# Fitting a minibinder to a Bacilli phosphoesterase

The surface we are looking at belongs to a phosphoesterase from Bacilli. It brings together strands, a stretch of helix and neighboring loops, one of them rich in arginine. Our 68-residue minibinder covers it with its first helix, the loop leading into that helix, and the end of its third helix.

Here is the target: MNVLIISDSHGLEEELQTIAKRHEAEVDLMIHCGDSELETRHPALEPYAVVKGNCDFAGDFKDELLLNADSRKILVTHGHLHGIKETLLNVYYRAEELGADIICFGHSHIAGSEVLREKLMINPGSIRLPRVRRTESYAILTLENDAATVRFYDQAGNEIEDLQNRVTL

And here is the starting binder: SPKIDLIKAMKLDSIVQKKVDEENPTPEDFDKFTEEELDLAEEFVPFIPLMPLEMQKIMNAFKEFRGL

Predicted complex (target, then binder):
């Protein structure tokens, strides 16, 4: 099972479509963690399951999504409603309530993944306005039995190898 | 190579936004950091070339403060 994860695109259109087309044959699910600044039915968003970010004033996106990925559940939220810039514990407890093993979020524009207790936390970074690292990014999550591998890519589709993370769920 | 830790990166970014003059960072800005915060910032010194230019200026002021 392969899941493409992108976030904080802040008005980009063609780049969302290019990335989706690049991976359409290999991924089973595409997620946008918010701050697209596009309308809900915008063609650039069509391949993606999209949540509302703090900069999304147009459209009627949901604040969160709970998605099935094989035997696991993925909570998708932008994170601004859970204060993720201060702590991951609020979004962790929301995932606990919903039975999600994996949380995909954005807001901070900081790419990375980390296990918090028993849950895999993934921020794909920003494809437009990255922080801490200068490289714009998106991620692909691969689920194989109990193994989860998170790979990060720049806008051109080259892997950012030092961000790769492989964990057992 | 050390791996960038998501939680540590978020902490560093938050501390910098609160305590450092991002436009004109100086070594004196780091007088406001706790010892734990200074230790955190030092972990990111090897990653300076990968940072945005604004963040590189901040981290170079940190290096000057620590004598690195």

Every structure and effect here is computed: each verdict comes from a structure prediction model's score for the interface, with no assay behind it. We build each mutant on the running best and compare the two.

## 1. Methionine 10 to aspartate

We begin in the binder's first helix, where Met10 rests on the target's Ile84 and Ile110. This mutant is far less likely to bind, by the model, so we keep methionine. The binder can no longer be placed reliably, probably because burying a charge against isoleucines is costly.

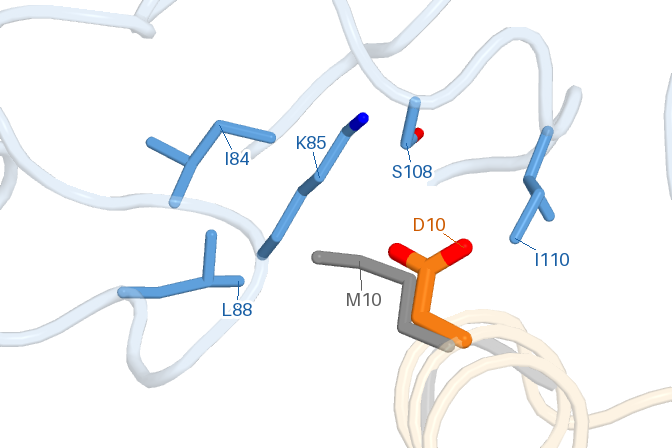
Methionine 10 (gray) to aspartate (orange), overlaid on the earlier pose, with target residues including Ile84 and Ile110 in blue. Each close-up shows one of several predicted models, with close polar atoms joined by dashes; the description keeps to bonds found in a majority of the models.

## 2. Aspartate 5 to asparagine

In the binder's leading loop, Asp5 sits near the target's Glu114, negative beside negative. The mutation is expected to help greatly, and this mutant becomes the running best. Asn5 hydrogen-bonds to Glu114, so an amide of similar size seems to turn repulsion into attraction.

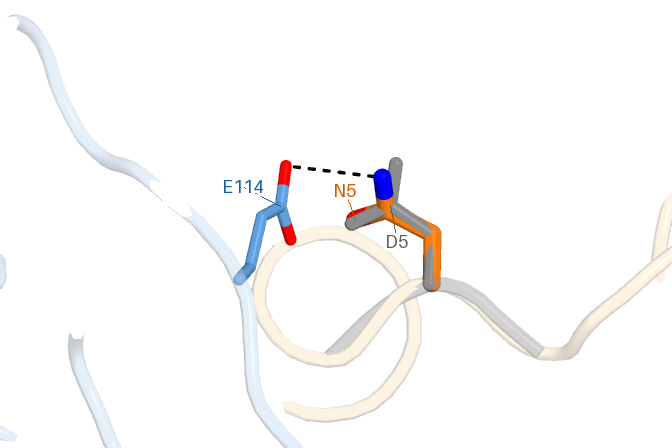
Aspartate 5 to asparagine, beside target Glu114.

## 3. Isoleucine 7 to valine

Ile7, early in the first helix, lies against the target's Leu88 and Glu114. Valine is inferior by the score, and isoleucine stays. Val7 keeps the Glu114 contacts but, being a carbon shorter, misses Leu88. Elsewhere, binder Leu6 loses its backbone hydrogen bond to Glu114. These losses apparently outweigh a contact gained between binder Ala9 and target Val132.

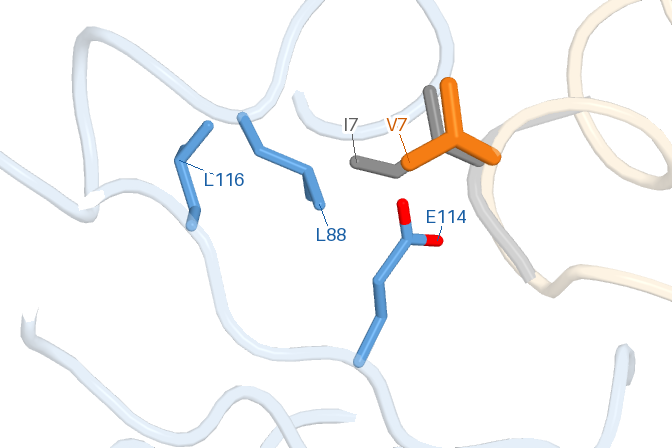
Isoleucine 7 to valine, with target Leu88, Glu114 and Leu116.

## 4. Leucine 6 to glutamate

Next door, Leu6 nestles among the target's Ile110, Gly112, Ser113 and Asn123, while its backbone bonds to Glu114. Glutamate is expected to hurt badly, and we leave it behind. No trustworthy bound arrangement emerges, plausibly because a carboxylate must shed water here and approach the negative Glu114.

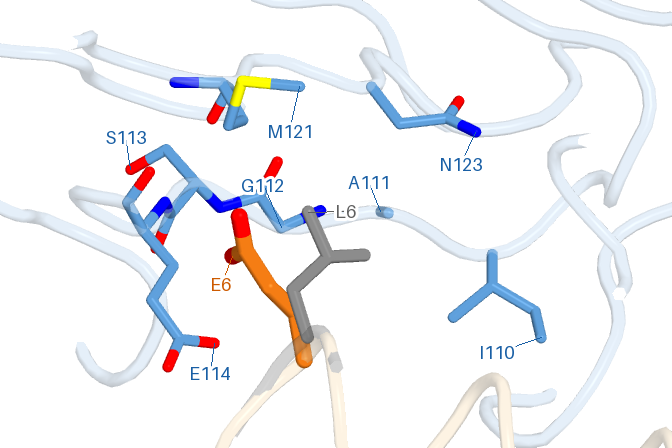
Leucine 6 to glutamate, overlaid on the earlier pose, near target Ile110, Gly112, Glu114 and Asn123.

## 5. Aspartate 13 to methionine

Further along the helix, Asp13 forms a salt bridge with the target's Arg131 and touches Ile110 and Val132. By the score, the mutant is far inferior, so aspartate remains. The model is now unsure where the binder sits. Methionine might suit the nonpolar neighbors, but it presumably cannot make up for the lost charge pair.

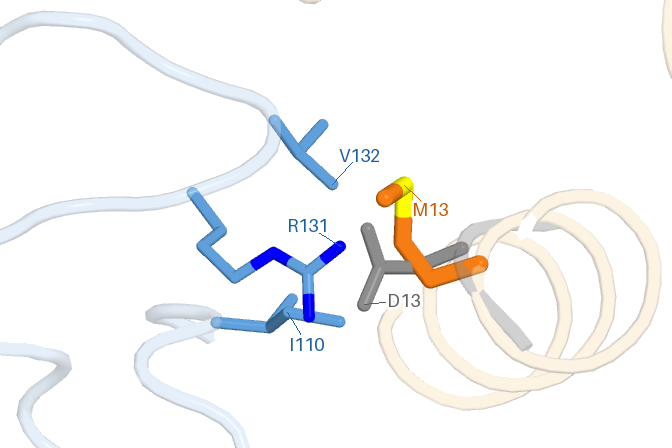
Aspartate 13 to methionine, with target Ile110, Arg131 and Val132.

## 6. Lysine 3 to asparagine

Back in the leading loop, Lys3 hydrogen-bonds to the backbone of the target's Gln164. With asparagine, the model finds binding much less likely, and we retain lysine. Asn3 only grazes target residues Asp162 through Gln164, which suggests that it is too short to make the bond.

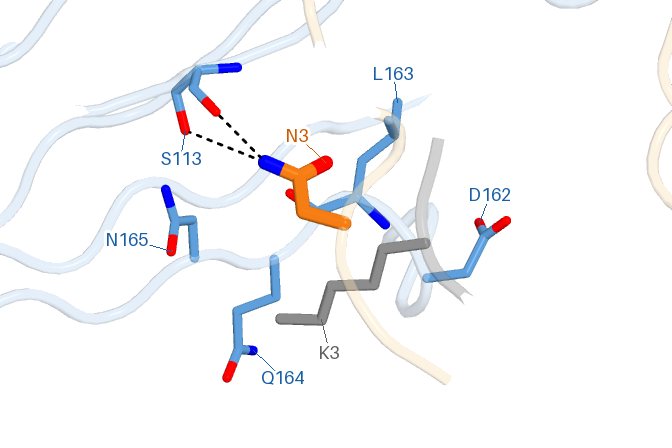
Lysine 3 to asparagine, near target Asp162, Leu163 and Gln164.

## 7. Isoleucine 4 to proline

Ile4, in the same loop, leans on the target's Arg133. This mutation is expected to hurt a great deal, and the running best stands. Pro4 finds no lasting contact, and binder Lys3 loses its bond to Gln164, although Asn5 now presses against Glu114. Proline's ring restricts the backbone and may pull the loop out of position.

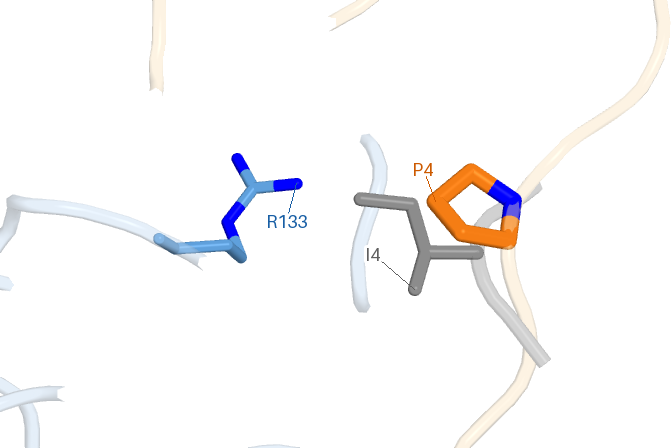
Isoleucine 4 to proline, beside target Arg133.

## 8. Proline 52 to aspartate

Now we move just past the third helix, where Pro52 lies along the target's Val132, Arg133 and Arg134. The score is essentially level, so we stay with proline. Asp52 hydrogen-bonds with the backbone of Val132 and still touches Arg134. Polar bonding may roughly repay the packing given up.

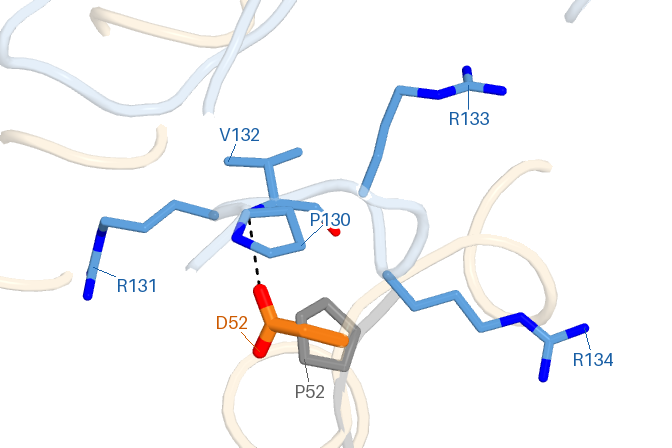
Proline 52 to aspartate, along the target loop from Pro130 to Arg134.

## 9. Isoleucine 4 to methionine

We return to Ile4 and its contact with the target's Arg133. Methionine is superior by the score and joins Asn5 in the running best. Met4 reaches Val132 as well as Arg133. Binder Leu6 loses its backbone bond to Glu114, and Met10 a contact with target Leu88, but the reach of the longer, flexible chain seems to be worth more.

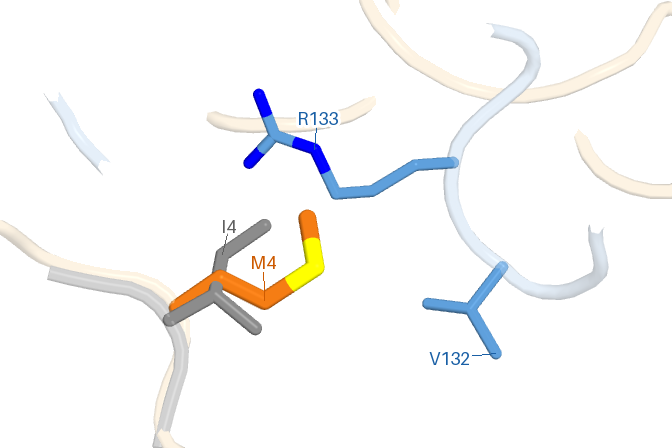
Isoleucine 4 to methionine, with target Val132 and Arg133.

## 10. Leucine 50 to glutamine

At the end of the third helix, Leu50 bonds backbone to backbone with the target's Arg134. The mutant is about as likely to bind, by the model, and is not carried forward. Gln50 keeps that bond and adds a hydrogen bond to Arg133, while binder Met10 and Asp13 gain packing against target Ser108 and Arg131, respectively. The contacts don't explain why these additions bring no benefit.

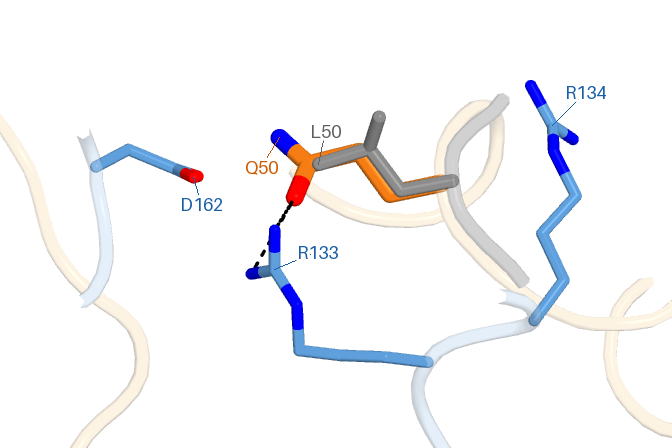
Leucine 50 to glutamine, with target Arg133, Arg134 and Asp162.

## 11. Asparagine 5 to serine

Consider again the binder's Asn5, hydrogen-bonded to the target's Glu114. Serine is expected to help, and the running best now carries Met4 and Ser5. The hydroxyl side chain is also a donor, and Ser5 still bonds to Glu114. Binder Leu6 regains its backbone bond there, and Ile7 reaches target Leu116. Perhaps the smaller residue lets the start of the helix settle closer.

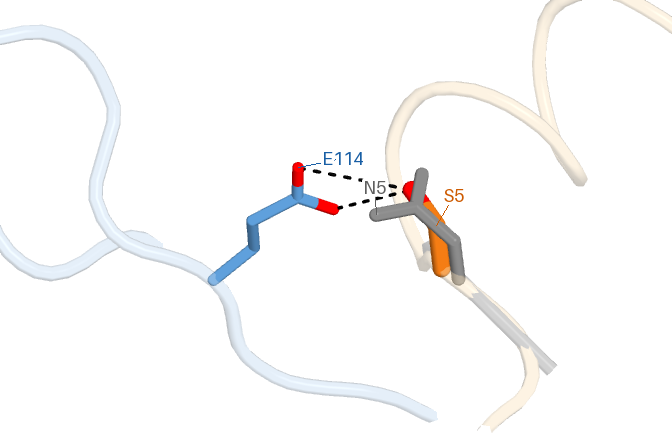
Asparagine 5 to serine, beside target Glu114.

## 12. Alanine 9 to valine

Ala9, in the first helix, just brushes the target's Ile110 and Val132. Valine proves far inferior by the score, so alanine stays. Val9 does pack against both, but other binder contacts disappear: Met4 with Val132, Ile7 with Leu116, and the Pro49 backbone bond to Arg134. The added bulk probably wedges the surfaces apart.

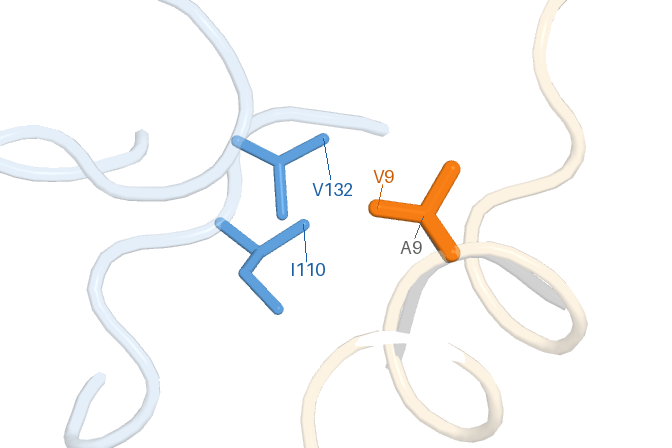
Alanine 9 to valine, with target Ile110 and Val132.

## 13. Methionine 10 to tryptophan

In the running best, Met10 fits among the target's Ile84, Phe105, Ser108 and Ile110. By the model, tryptophan makes binding far less likely, and we set it aside. Trp10 bonds to the backbone of Ile84 and lies along Ile84, Lys85, Glu86 and Thr87. The ring appears too large for methionine's place, leaving Phe105, Ser108 and Ile110 behind.

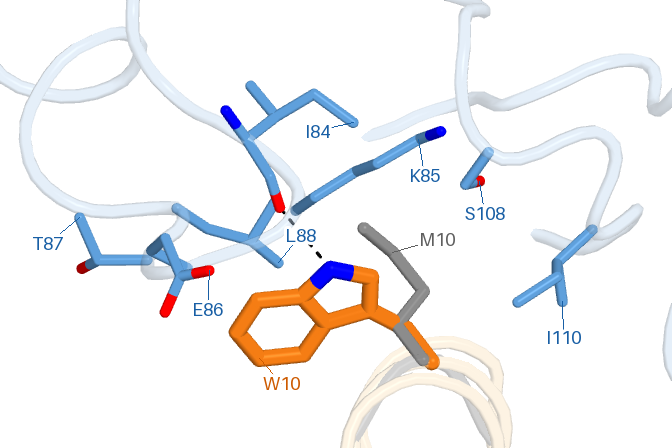
Methionine 10 to tryptophan, with target Ile84 through Leu88, Ser108 and Ile110.

## 14. Methionine 51 to glutamine

Met51, in the loop after the third helix, has only glancing contact with the target's Val132, Arg133 and Arg134. The mutation is expected to hurt severely, so we keep methionine. The model cannot settle on a placement, and such faint contacts don't explain why. Met51 might support the binder's own fold, but that is a guess.

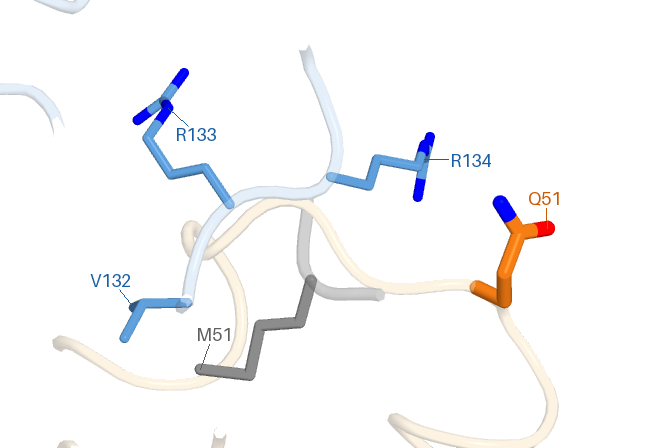
Methionine 51 to glutamine, overlaid on the earlier pose, near target Val132, Arg133 and Arg134.

## 15. Methionine 10 to tyrosine

Again we take Met10, surrounded by the target's Ile84, Phe105, Ser108 and Ile110. The score rates this mutant far inferior, and the running best is unchanged. Tyr10 keeps all those neighbors and adds hydrogen bonds to Ser108 and Asn123, while binder Ile7 loses Leu116. That hardly explains so large a drop, though a rigid ring with a polar tip may fit less comfortably than a flexible, nonpolar chain.

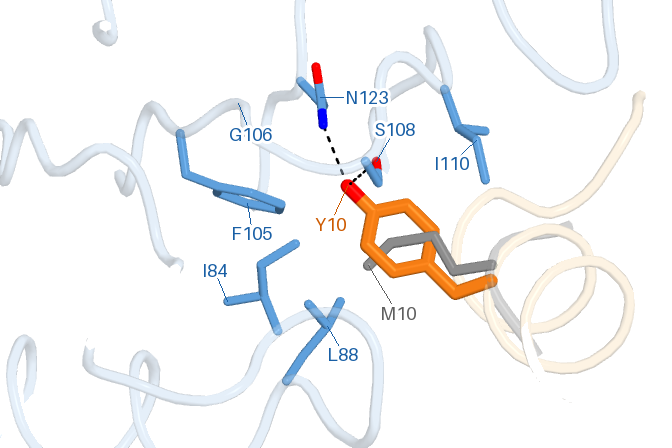
Methionine 10 to tyrosine, among target Ile84, Phe105, Ser108, Ile110 and Asn123.

## 16. Leucine 6 to asparagine

Leu6 sits against the target's Ile110, Gly112, Ser113 and Asn123, its backbone bonded to Glu114. This mutant is much less likely to bind, by the model, and leucine stays. As with glutamate, the binder's position becomes uncertain. Since asparagine is neutral, the shared problem is probably the loss of nonpolar packing.

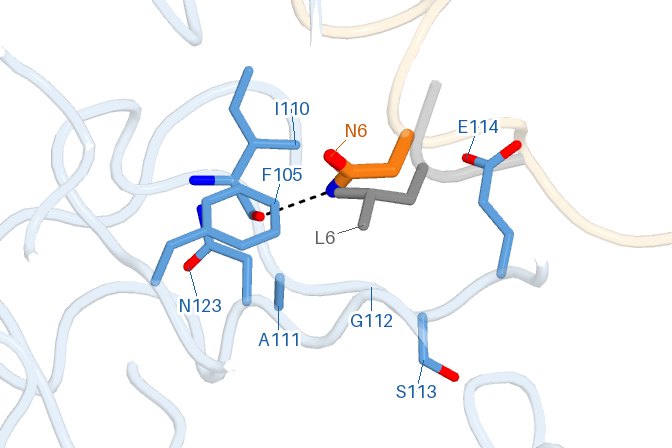
Leucine 6 to asparagine, near target Ile110, Gly112, Ser113, Glu114 and Asn123.

## What this target wants

The best design overall comes from mutant 11 and is far superior to the start by the score. Its net mutations are isoleucine 4 to methionine and aspartate 5 to serine.

Here is its sequence: SPKMSLIKAMKLDSIVQKKVDEENPTPEDFDKFTEEELDLAEEFVPFIPLMPLEMQKIMNAFKEFRGL

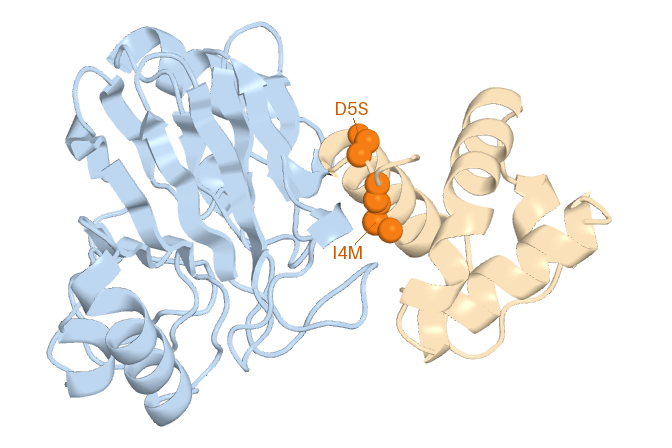
The whole final complex, with the target pale blue, the binder pale orange, and the changed side chains, Met4 and Ser5, as orange spheres.

The predictions favor a nonpolar face on the binder's first helix: Leu6 against target Ile110 and the adjoining strand, Ile7 reaching Leu88 and Leu116, and a flexible Met10 beside Ile84 and Phe105, with position 9 kept small. In the leading loop, they favor the long side chains of Lys3 and Met4, and a small, neutral hydrogen-bond donor at position 5, facing target Glu114.

Along the target's arginine-rich loop, they favor binder Asp13 paired with Arg131, and they prefer methionine to glutamine at position 51. Positions 50 and 52 each tolerate the polar replacement tried. Binder Lys18 and Glu22 also form modelled salt bridges, with target Glu86 and Arg131 respectively, though no mutant tests them.

What should we avoid? The predictions disfavor a negative charge at position 5, polar residues at 6, proline at 4, shorter side chains at 3 and 7, and aspartate or large aromatic rings at 10. They also warn against adding bulk that gains contacts at one position while costing them across the rest of the interface.